Mutating a nanobody against a cod CARD protein

The target is a CARD domain-containing protein from Atlantic cod (Gadus morhua), possibly just one domain of it: MRRERMGVLPLRPLCLWNMAAGAKLRGELRRIRSEFVERVSGPVIKGLVDDLWQQKVFSTEEKDYVIEDQKSKADQARRLIDMVMGKGERASQAMIDSMKKRDEHLCSTLGLMSSLAGVGELLP

The starting binder is a 123-residue nanobody: QVQLVESGGGLVQAGGSLRLSCAASGATIGNIDITWFRQAPGKEREFVAAVFVDVTGPTYLPSVKGRFTISRDNAKNTVYLQMSSLKPEDTAVYYCGGDDPSRPSEDDYFDYWGQGTQVTVSS

Computed backbone of the complex, before any changes:
């Protein structure tokens, strides 16, 4: 799919937003949720939250809520992934991209989709 | 044809309560994830609360946690957002979006959307 839009700009209402063809990333997060909660490390959770905050996916209030010190690592992970899934495709894309950068091994273990376009094309 | 219709909005004084409804037709609400969003004039759409088909407990925007409760009533094919202790900052158009986990999620972030219901909280 090309990156250029068809010249029709989306209106502010949600029903007119043009969603990209990769809209199944929220479905991937749903699939891996339980294992993510079990396996993710505290440092990775904090890194993911910082990345989502820097990209403005999370507000400061949401960032602080997820990493609340009195909550277990598992509860922090649940807050993170559930809030991302609830926020939608853009948020899901940002989380998966951040996971790939911060813990590629975890992504491999979870079976997350990989951007292996070069491999699939058999480039010389 | 699946439709989601929001209702229950209106004008209420600060500290008051409202219950929003997201009623489904053409599908069974028990098979659909439901997310409430809100959008105030000149602001970006904001996540409020979600209830998932096969995941434990709902999740909430931190500023509404303890004040808002999302619940599913399968008998009425409806998801509710019970709003209490309302503040002027809660003023927005509230939308429900639905996603069927059994459908391929190829083109849309949410499979179904309502047209919204206005909530206005006066100080």
């Amino acid at each position: 799919m090309r990156r250029e839009r068809m010249g029709v700009l989306p209106l502010r209402p949600l029903c007119l937003w043009n969603m990209a063809a990769g809209a199944k990333l929220r479905g991937e997060l749903r699939r891996i949720r339980s294992e993510f909660v079990e396996r993710v490390s505290g440092p990775v959770i904090k890194g993911l939250v910082d990345d989502l905050w820097q990209q403005k996916v999370f507000s400061t209030e949401e960032k602080d809520y997820v990493i609340e010190d009195q909550k277990s690592k598992a509860d922090q992970a649940r807050r993170l992934i559930d809030m991302v899934m609830g926020k939608g495709e853009r948020a899901s894309q940002a989380m998966i991209d951040s996971m790939k950068k911060r813990d590629e091994h975890l992504c491999s273990t979870l079976g997350l989709m990989s951007s292996l376009a070069g491999v699939g094309e058999l480039l010389p | 044809q699946v439709q989601l219709v929001e209702s229950g909005g209106g004008l209420v004084q600060a500290g008051g309560s409202l219950r929003l409804s997201c009623a489904a037709s053409g599908a069974t609400i028990g098979n659909i994830d439901i997310t409430w969003f809100r959008q105030a004039p000149g602001k970006e759409r904001e996540f409020v609360a979600a209830v998932f088909v096969d995941v434990t407990g709902p999740t909430y925007l931190p500023s509404v946690k303890g004040r808002f409760t999302i619940s599913r009533d399968n008998a009425k094919n409806t998801v509710y957002l019970q709003m209490s202790s309302l503040k002027p900052e809660d003023t927005a158009v509230y939308y429900c979006g639905g996603d069927d986990p059994s459908r391929p999620s190829e083109d849309d972030y949410f499979d179904y959307w309502g047209q919204g219901t206005q909530v206005t909280v006066s100080s």

The site is mostly helical. On the target, it includes a basic patch (K24, R26, R30, R33), a stretch from D82 to R90, and a patch of E61, E62 and Y65. Both chains are numbered sequentially, without an antibody numbering scheme.

Each step mutates the template, the best design so far, and is compared with it. All structures and outcomes here are computed predictions, untested at the bench.

1. Problem: Binder T59, in CDR2, rests against target D82. What does T59H do? Solution: It is predicted to weaken binding, and the template stays. The variant has no reliable placement on the target; perhaps a histidine ring is too bulky here.

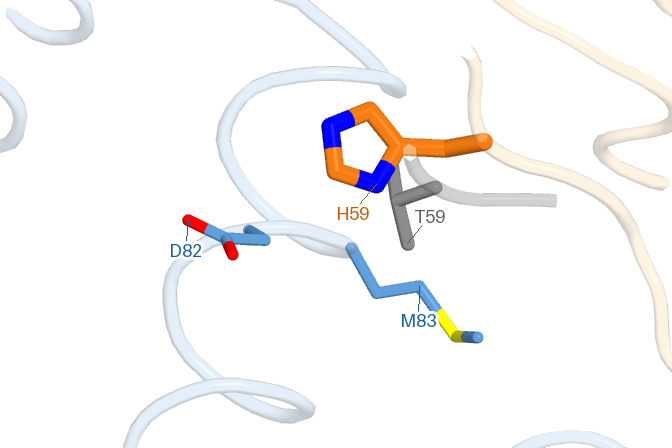
T59H beside target D82 and M83, with the old side chain gray, the new one orange and target residues blue. In every panel, a dashed line is a polar contact in that particular model; only those that persist from model to model count as bonds in the text.

2. Problem: Binder F110, in CDR3, only grazes target G86. How does F110Y fare? Solution: Affinity is expected to fall, so F110 stays. The binding mode becomes uncertain, which so light a contact does little to explain.

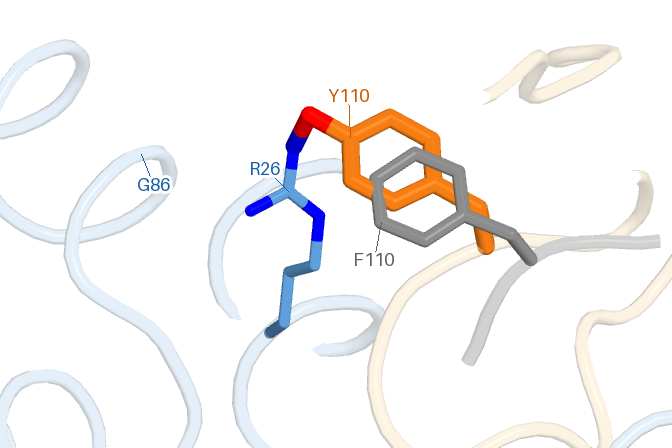
F110Y with target R26 and G86.

3. Problem: Binder S105, in CDR3, lies against target K24. What follows from S105D? Solution: Predicted binding weakens, and the mutation is dropped. No dependable complex emerges. An acid might seem to suit the lysine, but nearby target E89 could repel it.

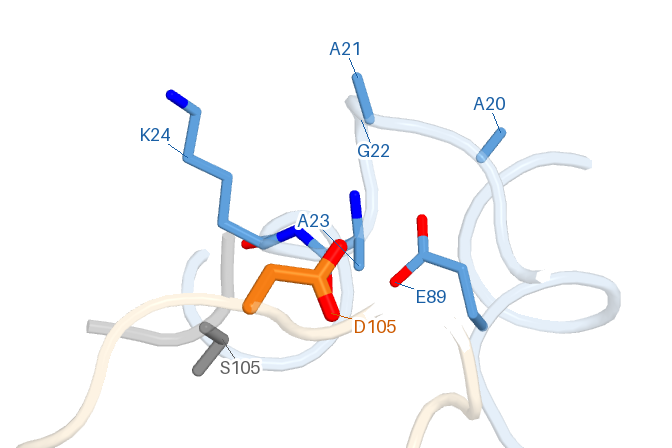
S105D, laid onto the earlier pose, near target G22, K24 and E89.

4. Problem: Binder D33, in CDR1, forms salt bridges with target R26 and R30. What is the effect of D33Y? Solution: It is expected to reduce affinity and is discarded. The nanobody no longer settles convincingly, probably because neutral tyrosine cannot balance the arginines' charge.

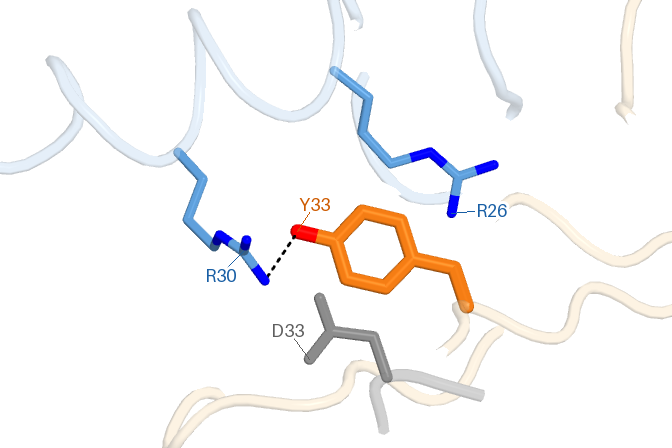
D33Y with target R26 and R30.

5. Problem: Binder F52, in CDR2, sits against target D82 and M85. How does F52V compare? Solution: It is predicted to strengthen binding and becomes the template. The nanobody shifts, bringing V52 against target R26. Binder D33 also leans on R26, A50 meets G86, and the V53 backbone hydrogen-bonds to R30, while D54 loses its salt bridge to R30. The gain may owe more to this repositioning than to valine itself.

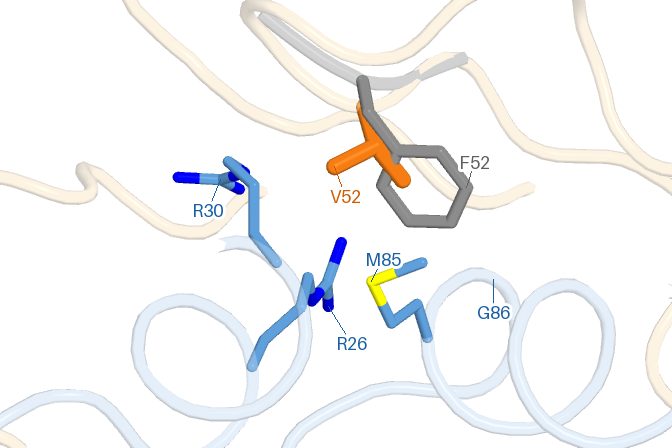
F52V near target R26, R30, M85 and G86, with the old binder laid onto the new pose.

6. Problem: Binder Y109, in CDR3, lies along target R90 and hydrogen-bonds to it. What happens with Y109D? Solution: Affinity is expected to rise greatly, and the mutation is carried forward. D109 forms a salt bridge with R90 and hydrogen-bonds to the backbone of target E89 and R90. A short carboxylate seems well suited to engaging both charge and main chain. Elsewhere, binder D99 pairs with K24 and F110 meets R26 and K87, although V52 leaves R26 and V55 loosens from M85.

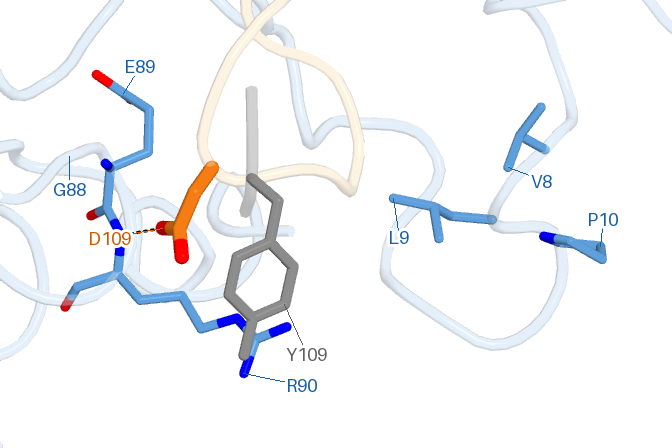
Y109D with target G88, E89 and R90.

7. Problem: Binder S105 now touches target K24, hydrogen-bonds to E89 and shares a backbone hydrogen bond with G22. What does S105Q bring? Solution: Predicted binding is about the same, so the template stands. Glutamine keeps the backbone bond and lies against G22, K24 and E89, perhaps making up for the lost hydrogen bond to E89.

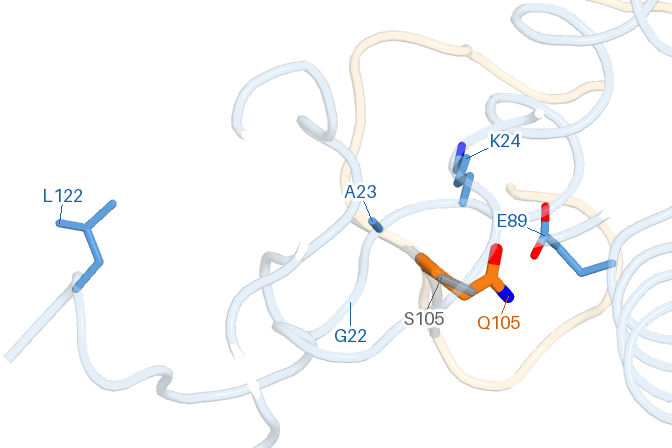
S105Q among target G22, A23, K24 and E89.

8. Problem: Binder F110 now nestles against target R26, K87 and G88. How does F110Y fare in this setting? Solution: It is predicted to weaken binding severely and is rejected. Tyrosine hydrogen-bonds to the backbone of G86 and K87 and still touches G88, but its snug fit against R26 and K87 is gone. Binder L61 also leaves E61, and D100 loses its backbone bond to K24. Accommodating the hydroxyl seems to cost more than its bonds return.

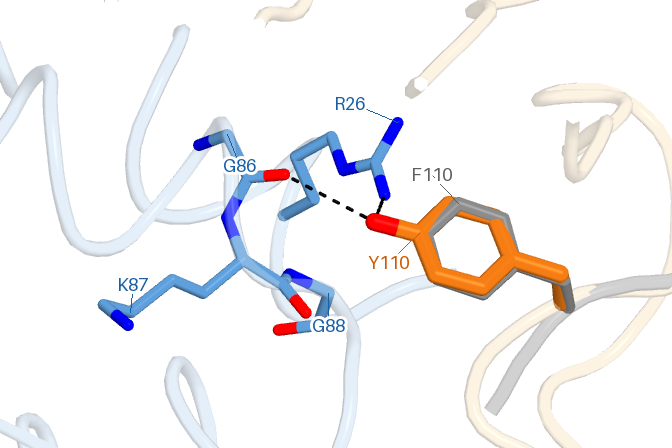
F110Y near target R26, G86, K87 and G88, with the old binder laid onto the new pose.

9. Problem: Binder V52 just brushes target R30, V55 skims R33, D82 and M85, and E106 in CDR3 has no lasting contact. What do V52F, V55I and E106P do together? Solution: They are expected to enhance affinity, and all three enter the template. The restored F52 covers D82, M85 and G86, I55 meets R33 and M85, and P106 rests on K24. Binder T59 loses M83 and F110 loses R26. Fuller nonpolar contact is a plausible reason, though no single mutation can be credited.

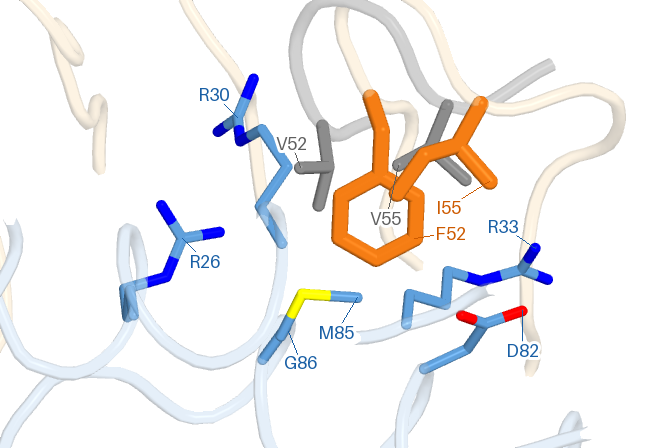
V52F and V55I with target R30, R33, D82, M85 and G86.

10. Problem: Binder D99, in CDR3, lies against target K24 and R26 and forms salt bridges with both. What comes of D99Y? Solution: Expected affinity hardly moves, and D99 stays. Tyrosine leans on R26 and hydrogen-bonds to the G27 backbone, while binder T59 regains M83 and S105 bonds to the backbone of G22 and A23. These contacts may offset the lost salt bridges.

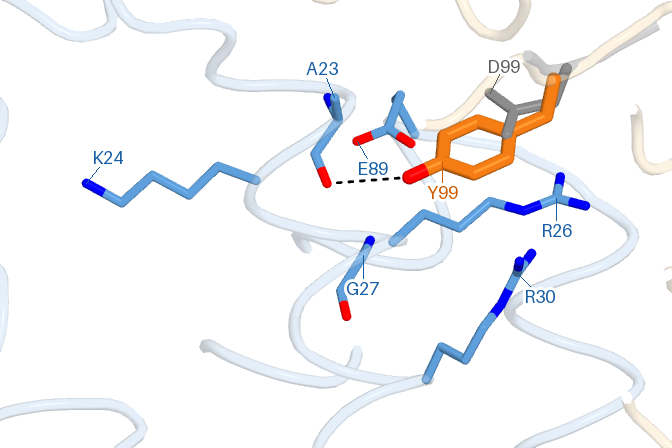
D99Y with target K24, R26 and G27.

11. Problem: Binder T35, in CDR1, touches target G86 and hydrogen-bonds to its backbone. F52 covers D82, M85 and G86, and the backbone of R103, in CDR3, bonds to K24. What about T35H, F52Y and R103Y together? Solution: Predicted binding weakens sharply, and none is kept. The complex cannot be modelled reliably. Larger side chains may crowd G86, but the individual effects are unknown.

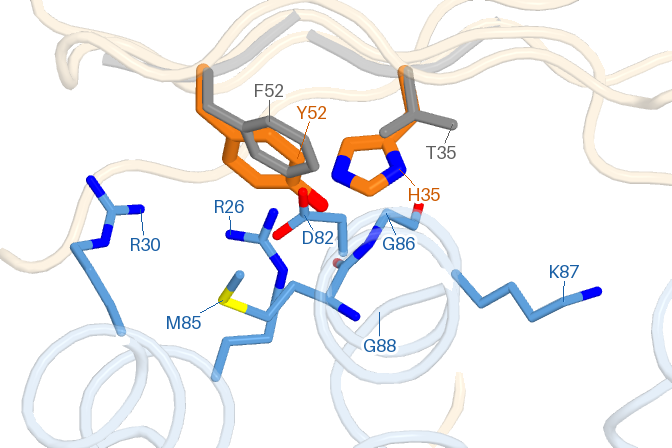
F52Y and T35H, laid onto the earlier pose, near target D82, M85 and G86.

12. Problem: Binder D109 touches target G88, forms a salt bridge with R90 and bonds to the backbone of E89 and R90. What does D109H change? Solution: It is expected to reduce affinity, so aspartate remains. Histidine holds no stable contact, and binder S105 loses its hydrogen bond to E89. Neighbouring D108 takes over the salt bridge to R90, apparently without replacing what the backbone bonds provided.

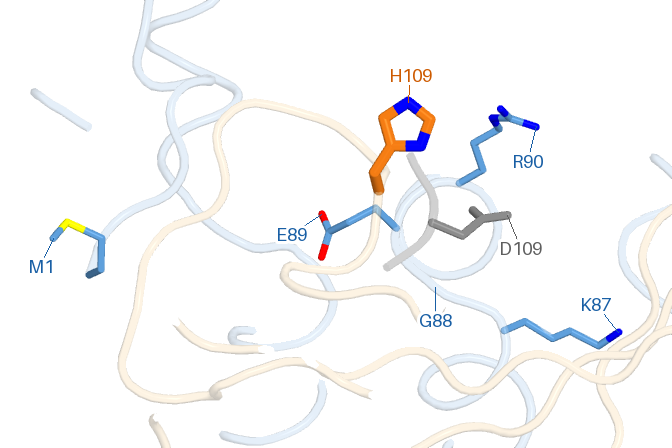
D109H with target K87, G88, E89 and R90.

13. Problem: In the template, binder D108 in CDR3 makes only glancing contact with target E89. Where does D108S lead? Solution: Binding is predicted to be essentially unchanged, and the template is retained. Serine is just as peripheral, though binder P106 now reaches E89. This side chain probably contributes little while D109 is present.

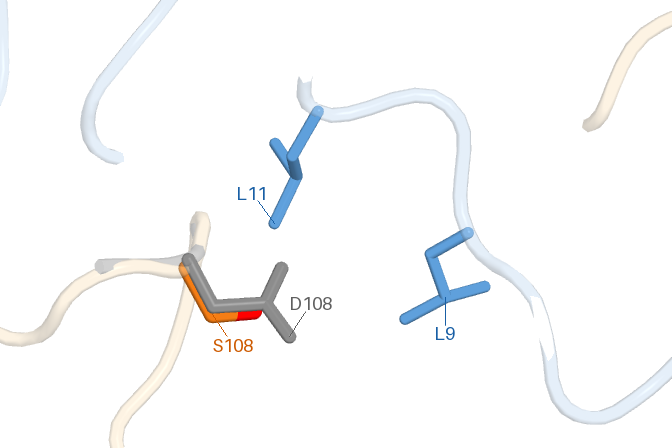
D108S with target L9 and L11, the old binder laid onto the new pose.

14. Problem: Binder R103 bonds to target K24 through its backbone, P104 skims G22 and K24, and D107 has no persistent contact. How do R103I, P104T and D107G fare together in CDR3? Solution: Expected affinity stays level, so they are not adopted. I103 keeps the backbone bond and leans on K24, while T104 and G107 remain marginal. Binder D99 and S105 loosen from K24, and S105 loses its bond to E89. The tolerance may reflect how little the original side chains touch the target.

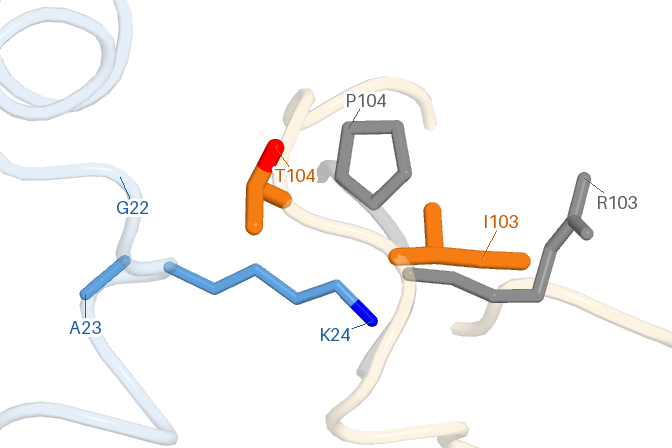
P104T and R103I with target G22, A23 and K24.

15. Problem: Binder D99 still pairs with target K24 and R26. What is the result of D99K? Solution: A large loss of affinity is predicted, and the template holds. Lysine scarcely reaches R26 and the nanobody shifts, costing binder T35 its bond to G86 and bringing D109 near the like-charged E89. Since neutral tyrosine is tolerated, repulsion from the basic patch is a likelier cause than the missing salt bridges alone.

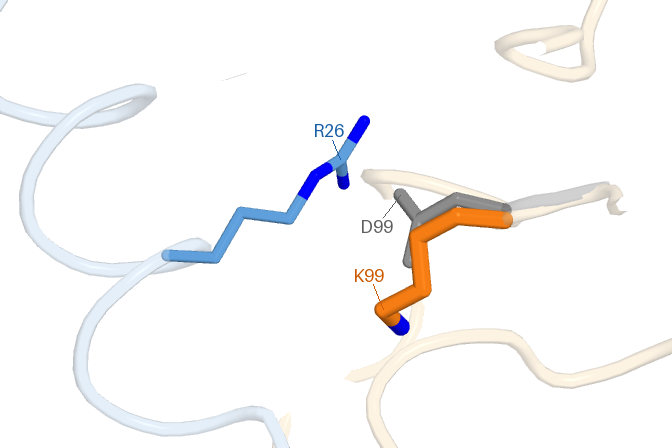
D99K near target R26, with the old binder laid onto the new pose.

16. Problem: Binder D33 pairs with target R26 and R30, F52 covers D82, M85 and G86, and P106 rests on K24. What do D33E, F52R and P106L do? Solution: The combination is expected to reduce affinity greatly and is set aside. No trustworthy arrangement is found. Arginine near the basic patch, or the longer acid, could be responsible, but neither is tested alone.

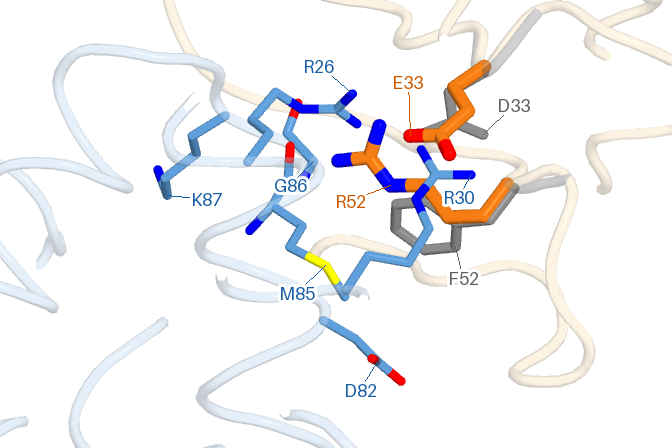
F52R and D33E, laid onto the earlier pose, near target R26, R30, D82 and M85.

17. Problem: Binder D33 pairs with target R26 and R30, the backbone of D100 in CDR3 bonds to K24, and F110 sits against K87 and G88. What follows from D33Y, D100N and F110W? Solution: Predicted binding is much weaker, and all three are dropped. The nanobody's position becomes unclear. Removing acids beside a basic patch and enlarging the ring at 110 may both hurt, in line with steps 4 and 8.

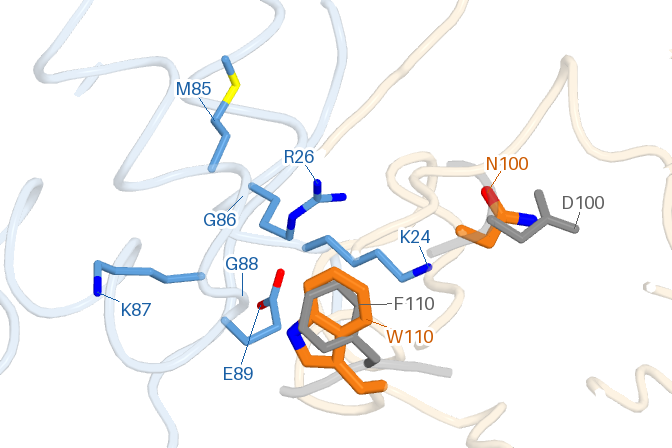
F110W and D100N, laid onto the earlier pose, near target K24, R26, K87 and G88.

18. Problem: Binder I55, in CDR2, lies against target R33 and M85. How does I55Y compare? Solution: No real change in binding is predicted, and isoleucine stays. Tyrosine keeps no regular contact, but neighbouring T56 moves against R33, which may compensate.

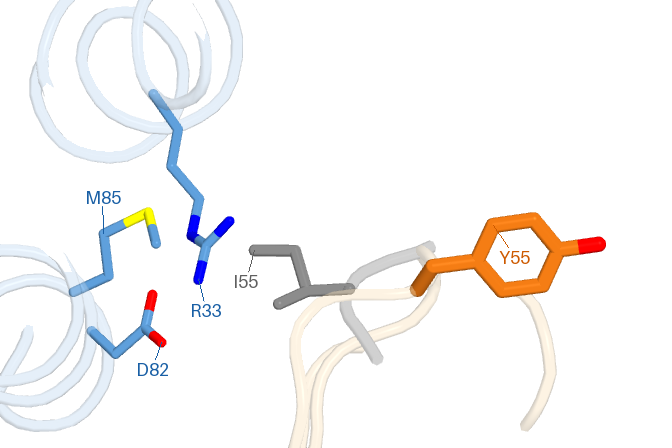
I55Y with target R33, D82 and M85.

The best design is the template from step 9. It carries V55I, E106P and Y109D, with F52 restored, and is predicted to bind far more strongly than the start, through a confidently modelled interface.

Its sequence is: QVQLVESGGGLVQAGGSLRLSCAASGATIGNIDITWFRQAPGKEREFVAAVFVDITGPTYLPSVKGRFTISRDNAKNTVYLQMSSLKPEDTAVYYCGGDDPSRPSPDDDFDYWGQGTQVTVSS

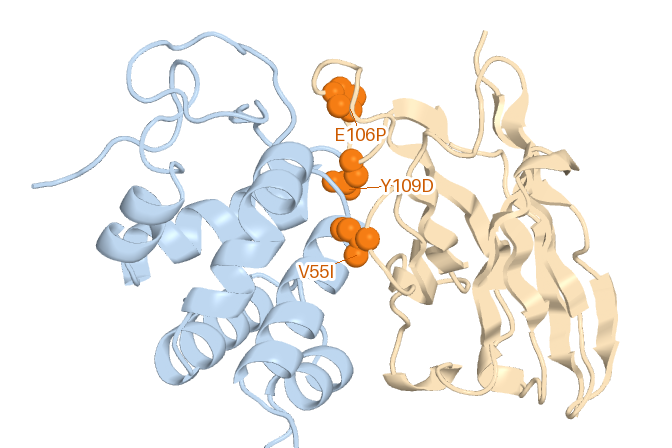
The final complex, with the target pale blue, the binder pale orange and side chains that differ from the start as orange spheres.

The predictions favor a binder that meets this target's positive charges with short acids. Aspartate at binder 109, holding target R90 and the adjoining backbone, gives the clearest single gain, and D33 pairs with R26 and R30. Position 99, facing K24 and R26, accepts aspartate or tyrosine.

Around target M85 to G88, the favored design uses T35, F52, I55 and F110, although valine at 52 does better in the starting context and 55 also accepts tyrosine. The CDR3 backbone holds target G22 and K24, where neutral replacements at 103 to 105 are tolerated, as are the changes tried at 107 and 108. Framework residues, never varied here, add contacts with target E61, E62, Y65 and K87.

The predictions argue against lysine at binder 99, aspartate at 105, tyrosine at 33 or 110, and histidine at 59 or 109.